The target is the DUF2493 domain-containing protein from marine sediment metagenome.

Target sequence: MKVIIAGSRQIMNYQLVSAVISNTLSKYNIQITEIVSGCAGGVDTLGEQWALEHGVKVEPFPALWDDITVPNALIRTNKFGKQYNARAGFQRNEKMAQYGDVLIAVWDGESRGTRDMIKAAKSKNLAVYVYNTSIGG

Starting binder sequence: PLNLRDPEGMSLAEYRRRGERAAREGNLAELWSLLQRFHAMIDRYGPSAESDEPARALSRRLRRLIRAVHQ

In silico complex, binder last:
Amino acid sequence: MKVIIAGSRQIMNYQLVSAVISNTLSKYNIQITEIVSGCAGGVDTLGEQWALEHGVKVEPFPALWDDITVPNALIRTNKFGKQYNARAGFQRNEKMAQYGDVLIAVWDGESRGTRDMIKAAKSKNLAVYVYNTSIGG
Amino acid sequence: PLNLRDPEGMSLAEYRRRGERAAREGNLAELWSLLQRFHAMIDRYGPSAESDEPARALSRRLRRLIRAVHQ
Repeated sequence: MKVIIAGSRQIMNYQLVSAVISNTLSKYNIQITEIVSGCAGGVDTLGEQWALEHGVKVEPFPALWDDITVPNALIRTNKFGKQYNARAGFQRNEKMAQYGDVLIAVWDGESRGTRDMIKAAKSKNLAVYVYNTSIGG
Repeated sequence: PLNLRDPEGMSLAEYRRRGERAAREGNLAELWSLLQRFHAMIDRYGPSAESDEPARALSRRLRRLIRAVHQ
């Protein structure tokens, strides 16, 4: 199964995220074939770290902020005068939900990007496991 | 060209130099730390800052170094 690892950019605890991944795969008998990563900081990067340490393939889905030609782009100008697609993060999350089979999210309960990833995965009927660090689970 | 700096004033060039040193020393933990600090710096400037070519090059470089050290 293709497992999306997503979560809050502020979560840096590898031991916690590693335990969440390993315990979830064991508890629900998930035969992982690859980690799907949004290539962001925090949990995304900790998921890539877990994949490398366990010999699991990483499928990267970086947000294409500079591609303003995509359908439904929301063009904004950053503080440096460069145009970007403000929806690139959400569009990347939708592509991951179309590609993956499972979402494991490690979430502070506040991150908007993680909330969107959970919504996208549920809308595609993925198996979704959310671990909220602010309430223990 | 963006003059990106982390809260300690580290430039992209300094991140690259530290990454190369960590790789030579086989210090995988430092490489993962540098990548996370790089992401935190990019977040400070906004999501489009990673699209700047020097920043994209650093991100690719750090990930290459991580894979090379792991092998």

The structures described here, and every verdict on binding, are computed predictions rather than measurements.

## Mutant 1: L2F/Y45F/R63Q

L2F/Y45F/R63Q ranks far worse than the running best, which at this point is the starting design and stays so. Leu2, in the N-terminal loop, and Tyr45, on helix 2, both pack against target Phe80; neither replacement Phe holds a steady contact. On helix 4, the Arg63 side chain hydrogen-bonds to the backbone of target Cys39 and forms a salt bridge with Glu48, whereas Gln63 keeps only a hydrogen bond to Glu48. A neutral side chain probably cannot replace that charge pairing, but the whole pose also shifts, so the blame cannot be divided.

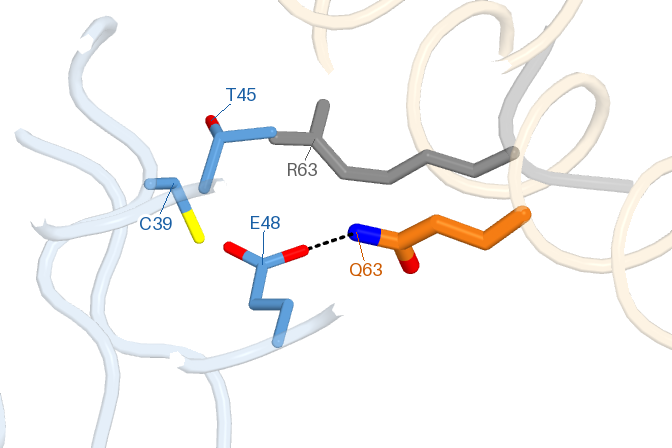
Close-up of R63Q, with the old side chain gray, the new one orange and target residues Cys39, Thr45 and Glu48 blue. Here and below, any dashes link polar atoms that lie close in one sampled model; the description keeps to bonds found in a majority of the models.

## Mutant 2: L2M/Q36W

L2M/Q36W is predicted to weaken binding, and the starting design remains the running best. Met2 still reaches target Phe80 and adds Lys82. Gln36, on helix 2, starts out packed on target Met12 and Thr45, with its side chain hydrogen-bonded to the backbone of Gly42. Trp36 gives up all three and lies against Leu46 and Gln49 instead. The likely cost is a polar side chain exchanged for one too bulky to stay in the same place.

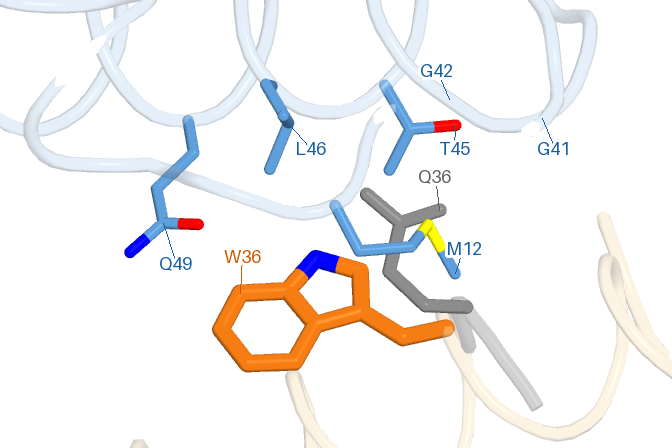
Close-up of Q36W, with target residues Met12, Gly41, Gly42, Thr45, Leu46 and Gln49.

## Mutant 3: Q36N/D43N/R63F

With Q36N/D43N/R63F, the prediction is a large loss against the unchanged running best. The model settles on no reliable placement for this mutant, so its new contacts cannot be read. What is at stake is clearer: Gln36 at target Gly42, the salt bridge from Asp43 on helix 2 to target Arg9, and the one from Arg63 to target Glu48. Removing two charged partners together may be what unsettles the complex, though no single substitution can be blamed.

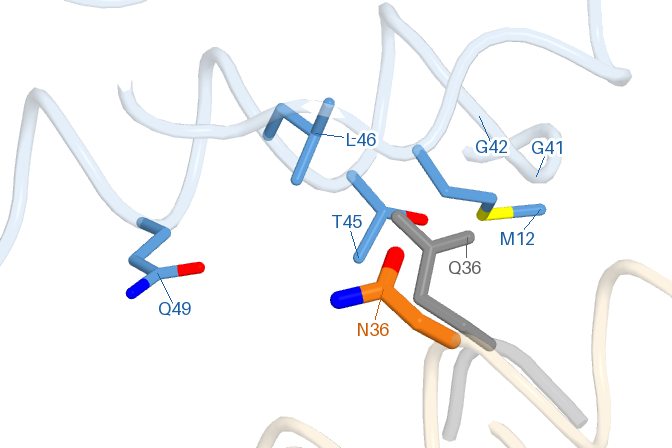
Close-up of Q36N, with target residues Met12, Gly41, Gly42, Thr45, Leu46 and Gln49.

## Mutant 4: P1N/L12I/H39N

P1N/L12I/H39N ranks far worse, leaving the starting design in place. Positions 1 and 12 have no steady target contact before or after. His39, on helix 2, packs on target Ala40 and Gly41; Asn39 does too, and gains a hydrogen bond to Thr45. Elsewhere, Leu2 loses Phe80 and Arg63 loses its bond to the Cys39 backbone. Those losses fit the drop, but the contacts do not show which substitution causes them.

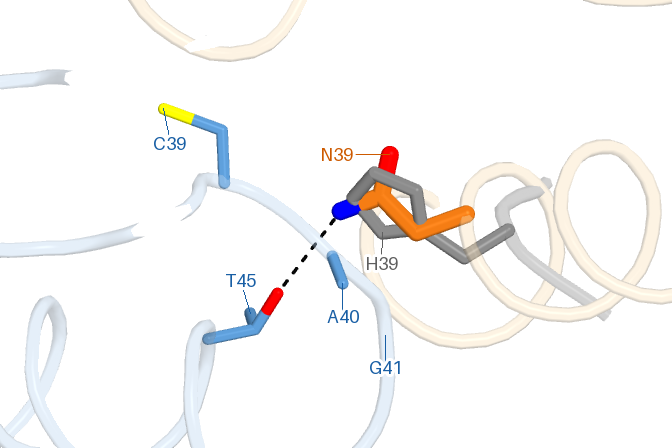
Close-up of H39N, with target residues Cys39, Ala40, Gly41 and Thr45.

## Mutant 5: S48M/R56K

S48M/R56K ranks about level with the running best and is not carried forward. Ser48, on helix 3, hydrogen-bonds to target Asn78 and packs on Tyr84; Met48 lies against Asn78, Lys79 and Phe80. On helix 4, Lys56 preserves the salt bridge that Arg56 makes with target Asp66. The even result suggests that added hydrophobic contact roughly offsets the lost hydrogen bond, while either basic residue can answer Asp66.

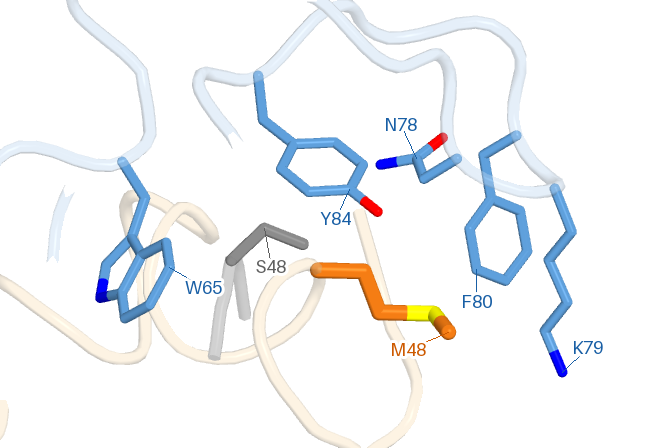
Close-up of S48M, with target residues Trp65, Asn78, Lys79, Phe80 and Tyr84.

## Mutant 6: D43E/Y45S

For D43E/Y45S the call is a predicted loss, and the starting design is retained. Glu43 still touches target Arg9 but no longer forms the salt bridge that Asp43 makes. Ser45 has no steady contact where Tyr45 packs on target Phe80, and Pro47, on helix 3, loses its packing on Trp65. A small polar side chain probably cannot cover Phe80 as an aromatic ring does, although the change at position 43 may contribute.

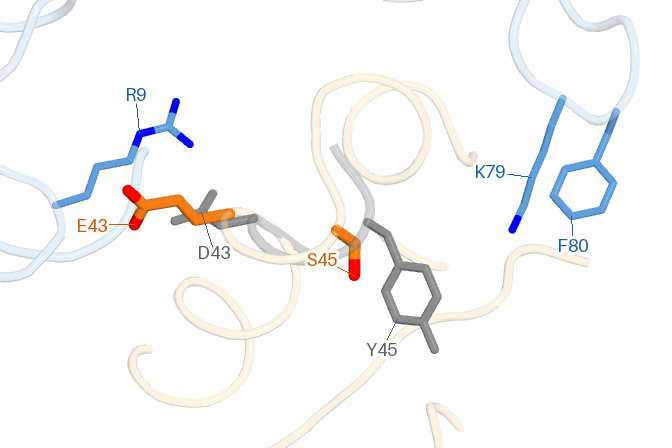
Close-up of D43E and Y45S, with target residues Arg9, Lys79 and Phe80.

## Mutant 7: P1S/S59L

P1S/S59L ranks better than the starting design and becomes the new running best. Position 1 lies in the N-terminal loop and position 59 on helix 4, and neither has a steady target contact before or after. The interface contacts therefore offer no explanation. An effect on the binder's own fold is possible, but nothing here tests it or separates the two substitutions.

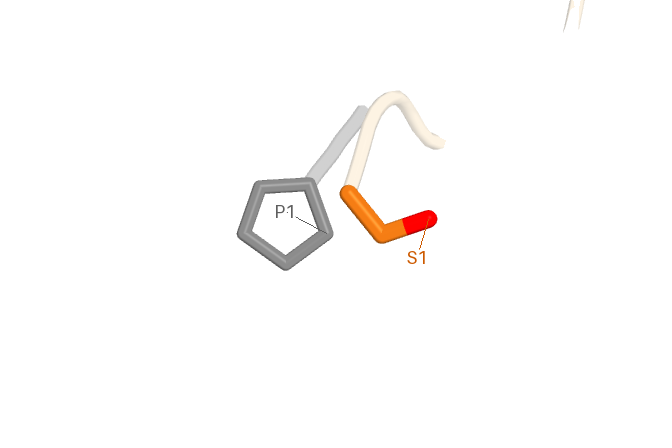
Close-up of P1S, where no target residue is close enough to be drawn.

## Mutant 8: L2W/Q36W

Built on P1S/S59L, L2W/Q36W is predicted to weaken binding severely, so the running best does not change. Trp2 still packs on target Phe80. Trp36 keeps Met12, adds Tyr14, Leu46 and Gln49, and hydrogen-bonds to Gln49, but it loses Thr45 and the Gly42 backbone. More contacts do not bring a better rank here; two bulky rings may strain the fit, though their effects cannot be separated.

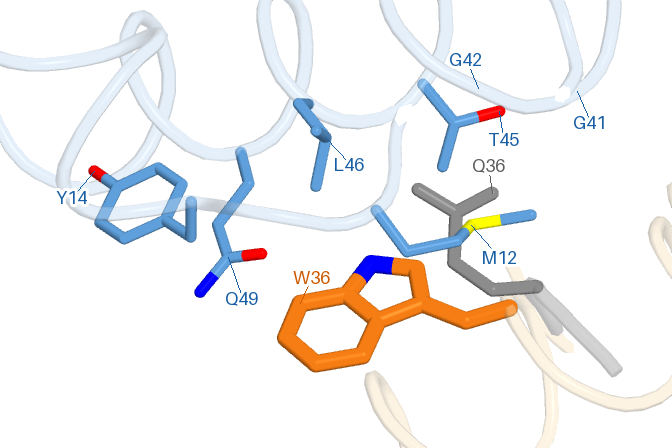
Close-up of Q36W, with target residues Met12, Tyr14, Gly41, Gly42, Thr45, Leu46 and Gln49.

## Mutant 9: L2M/L28E/I42L

L2M/L28E/I42L brings a predicted gain, and all three substitutions join P1S/S59L in the running best. Met2 packs on target Phe80 just as Leu2 does. On helix 2, Leu28 has no steady contact and Glu28 comes only marginally near target Leu52, while position 42 stays clear of the target with either residue. Met is a flexible hydrophobic side chain that suits Phe80, but the contacts barely change and do not account for the improvement.

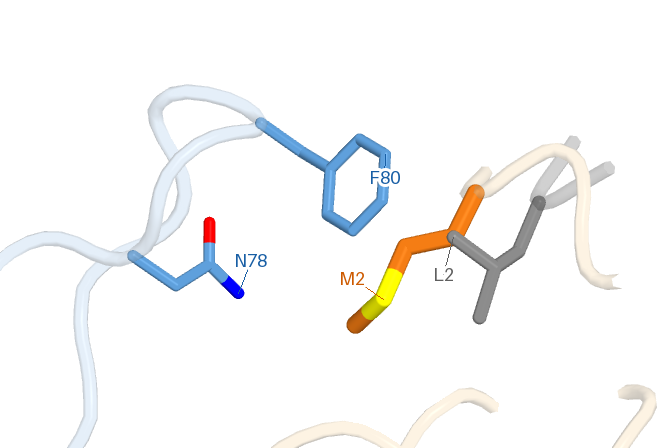
Close-up of L2M, with target residues Asn78 and Phe80.

## Mutant 10: M2W/Q36Y/H39V

M2W/Q36Y/H39V ranks far worse, and the running best stands. No dependable pose emerges, so the new side chains cannot be assigned contacts. The residues they replace cover target Phe80 (Met2), Met12, Thr45 and the Gly42 backbone (Gln36), and Ala40 and Gly41 (His39). Greater bulk at position 36 and lost polarity at position 39 could both disturb the fit, but the mutant does not separate them.

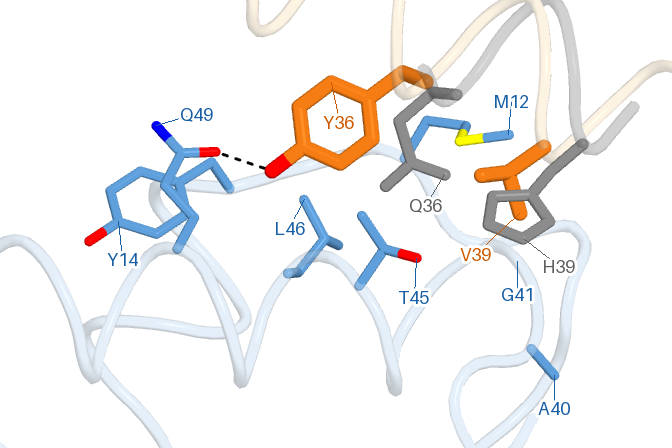
Close-up of Q36Y and H39V, with target residues Met12, Tyr14, Ala40, Gly41, Thr45, Leu46 and Gln49.

## Mutant 11: W32Y/D43E/S51I

Against the running best, which is kept, W32Y/D43E/S51I ranks worse. Trp32, on helix 2, packs on target Thr45, Glu48 and Gln49; the smaller Tyr32 loses Glu48. Glu43 retains the salt bridge with Arg9. On helix 3, Ser51 hydrogen-bonds through its side chain to the Trp65 backbone, whereas Ile51 cannot, despite spreading over Trp65, Asp66, Lys82 and Tyr84. The reduced ring and the lost hydrogen bond are both plausible causes.

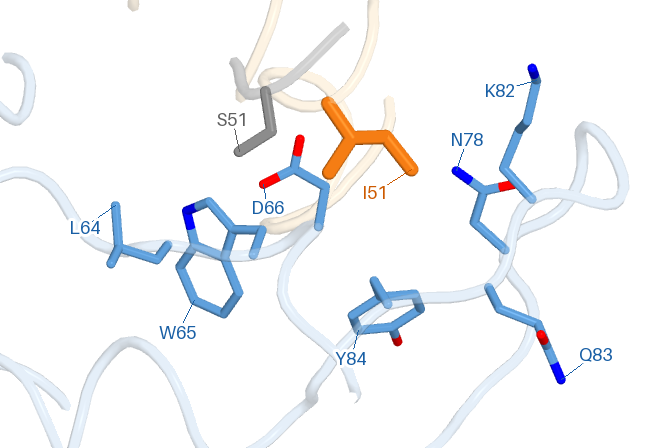
Close-up of S51I, with target residues Leu64, Trp65, Asp66, Asn78, Lys82, Gln83 and Tyr84.

## Mutant 12: D43A/Y45E/E50K

D43A/Y45E/E50K is a predicted loss, and the running best carries on unchanged. Ala43 touches target Arg9 without the salt bridge. Glu45 gives up Phe80 for a marginal approach to Lys79. On helix 3, Glu50 packs on and hydrogen-bonds to Trp65, while Lys50 only packs; neighboring Pro47 loses Trp65 altogether. Removing the acid opposite Arg9 and the ring opposite Phe80 probably hurts, in shares that remain unknown.

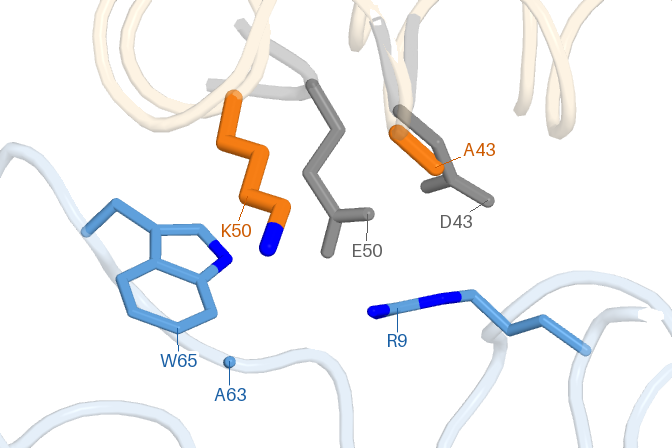
Close-up of E50K and D43A, with target residues Arg9, Ala63 and Trp65.

## Mutant 13: Y45A/P47Y

Y45A/P47Y is predicted to weaken binding and is set aside. Ala45 leaves target Phe80 without the packing that Tyr45 supplies. Tyr47 packs on Trp65 and Tyr84 but loses the backbone hydrogen bond that Pro47 makes to Trp65, and the Ser51 side chain releases the Trp65 backbone. Ala is probably too small to fill the space beside Phe80, and the extra ring at position 47 does not make up the difference.

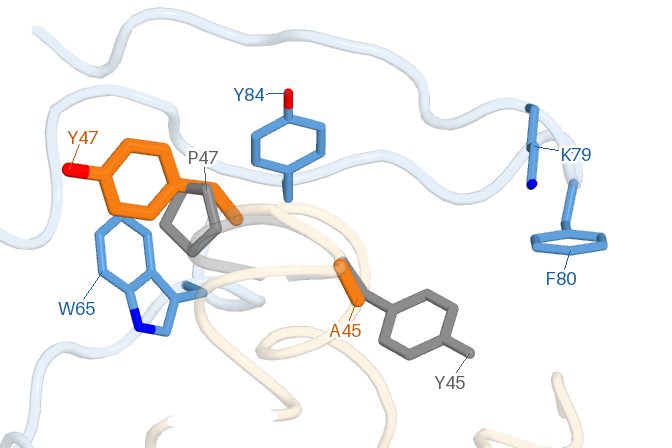
Close-up of P47Y and Y45A, with target residues Trp65, Lys79, Phe80 and Tyr84.

## Mutant 14: M2L/H39A/L42I

M2L/H39A/L42I ranks far worse than the running best, which remains in force. Leu2 still packs on target Phe80, and position 42 again makes no steady contact. Ala39 only grazes Gly41, where His39 packs on Ala40 and Gly41. The pose shifts, costing Tyr45 its hold on Phe80 and Pro47 its contacts with Trp65. The small Ala probably leaves a gap, but two earlier gains are also reversed here.

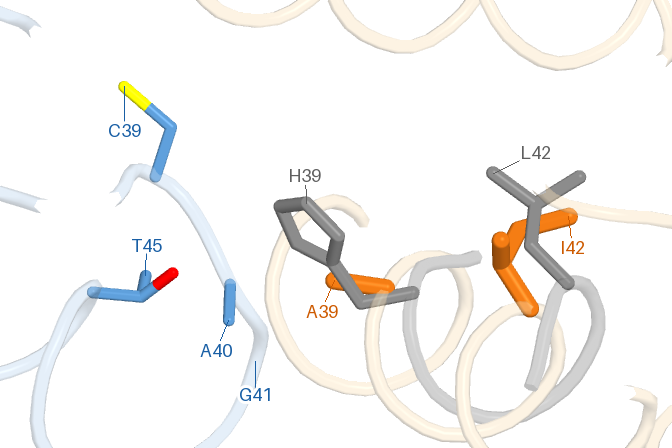
Close-up of H39A and L42I, with target residues Cys39, Ala40, Gly41 and Thr45.

## Mutant 15: S51H/I66W

S51H/I66W gives a large predicted loss, so the running best is untouched. The predicted placement is too uncertain to assign new contacts. Ser51 normally packs on target Trp65 and Asp66 and hydrogen-bonds to the Trp65 backbone; Ile66, on helix 4, makes only marginal contact with Leu52. Both replacements are much larger, so crowding is a reasonable suspicion, not a demonstrated cause.

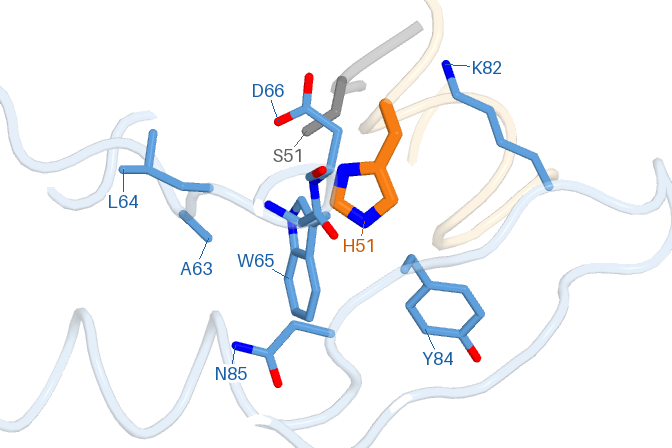
Close-up of S51H laid onto the earlier design's pose, with target residues Ala63, Leu64, Trp65, Asp66, Lys82, Tyr84 and Asn85.

## Mutant 16: Q36D/Y45F/R56Q

Q36D/Y45F/R56Q ranks far worse, and the running best holds. Asp36 keeps target Met12 but loses Thr45 and the Gly42 backbone. Phe45 still packs on Phe80. Gln56 makes no steady contact where Arg56 forms a salt bridge with Asp66. Losing that positive charge is a likely contributor, alongside the change at position 36.

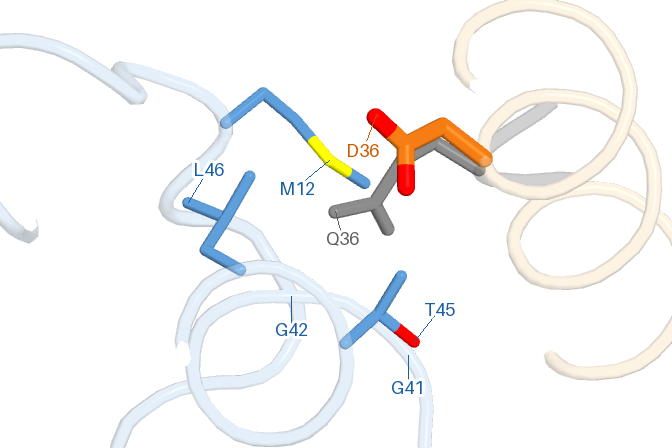
Close-up of Q36D, with target residues Met12, Gly41, Gly42, Thr45 and Leu46.

## Mutant 17: M2E/R63L/I66L

M2E/R63L/I66L is predicted to weaken binding by a large margin, leaving the running best as it is. Glu2 loses target Phe80. Leu63 barely reaches Glu48 and makes neither the salt bridge nor the hydrogen bond to the Cys39 backbone that Arg63 provides. Leu66 stays as marginal as Ile66. A charge placed against Phe80 and a charge removed opposite Glu48 both look unfavorable, but they are not tested apart.

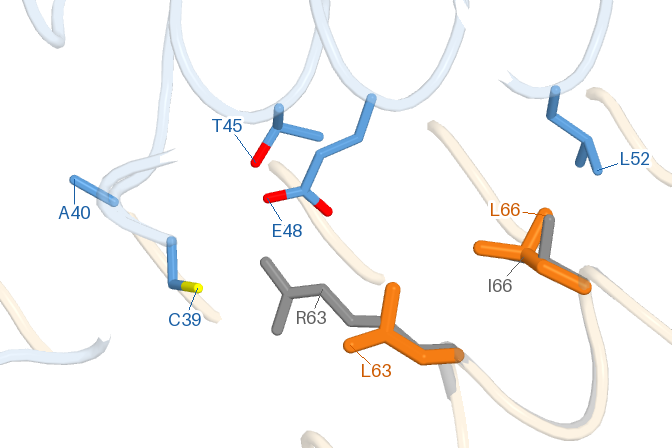
Close-up of R63L and I66L, with target residues Cys39, Ala40, Thr45, Glu48 and Leu52.

## Mutant 18: E28L/W32L

E28L/W32L ranks far worse, and the running best is kept. Leu32 packs only on target Gln49, losing the Thr45 and Glu48 contacts that Trp32 makes. Leu28 gives up Glu28's marginal approach to Leu52, and Ser51 loses its bond to the Trp65 backbone. The smaller, non-aromatic side chain at position 32 probably covers too little surface, though restoring Leu28 may also matter.

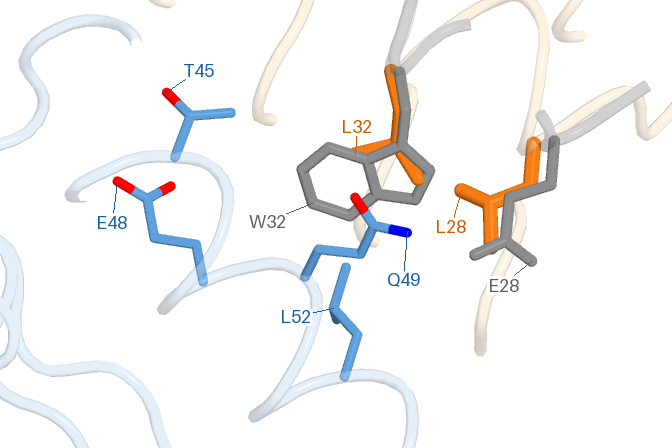
Close-up of W32L and E28L, with target residues Thr45, Glu48, Gln49 and Leu52.

## Mutant 19: Q36N/R56K/H70D

Q36N/R56K/H70D ranks far worse than the running best and is not adopted. Asn36 reproduces Gln36's contacts, and Lys56 keeps the salt bridge with target Asp66. At the end of helix 4, Asp70 still packs on Leu52 but loses the hydrogen bond that the His70 side chain makes to its backbone. Ser51 also releases the Trp65 backbone. These modest losses do not fully explain so large a drop.

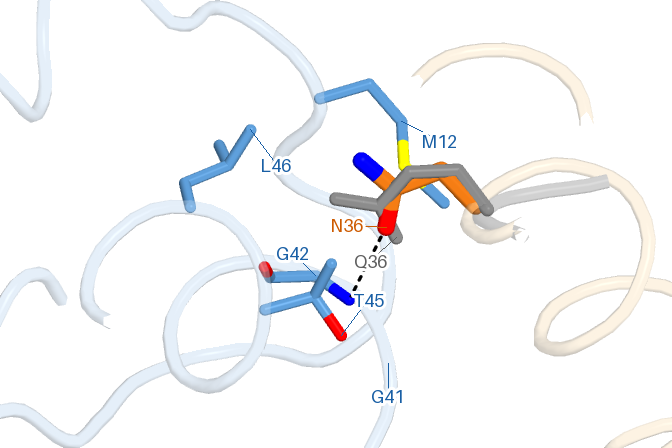
Close-up of Q36N, with target residues Met12, Gly41, Gly42, Thr45 and Leu46.

## Final design

The overall best is the starting design carrying P1S/L2M/L28E/I42L/S59L, and it ranks better than the start.

Final binder sequence: SMNLRDPEGMSLAEYRRRGERAAREGNEAELWSLLQRFHAMLDRYGPSAESDEPARALLRRLRRLIRAVHQ

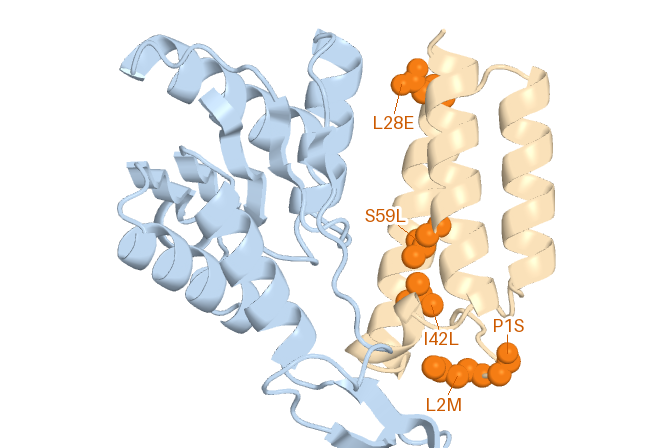
The whole final complex, with the target pale blue, the binder pale orange and the side chains that differ from the start shown as orange spheres.

## What this target wants from a binder

The predictions favor a hydrophobic side chain at position 2 and an aromatic one at position 45, both facing target Phe80. Leu and Met both serve at position 2. Tyr is the safest choice at 45, since Phe holds the contact in only one of two mutants. Position 32 favors Trp over Tyr or Leu against the Thr45, Glu48 and Gln49 surface.

Charge matters along the edges. Arg63 suits Glu48, and all three neutral replacements appear in mutants that rank far worse. Arg56 suits Asp66; Lys keeps that salt bridge, with mixed results in company. An acid at 43 suits Arg9, with Asp the safer choice over Glu.

Gln36 and His39 are best left alone: every mutant that changes either one ranks worse or far worse, even when contacts survive. Near Trp65, Pro47, Glu50 and Ser51 are favored as they stand, whereas Ser48 appears to tolerate Met. His70 is worth keeping for Leu52, on thinner evidence.

The things to avoid are extra bulk at 36, neutral side chains opposite charged target residues, and small or charged ones opposite Phe80. Most of these lessons come from combined substitutions, and the two gains arise with little change in contact, so they remain predictions to be tested one position at a time.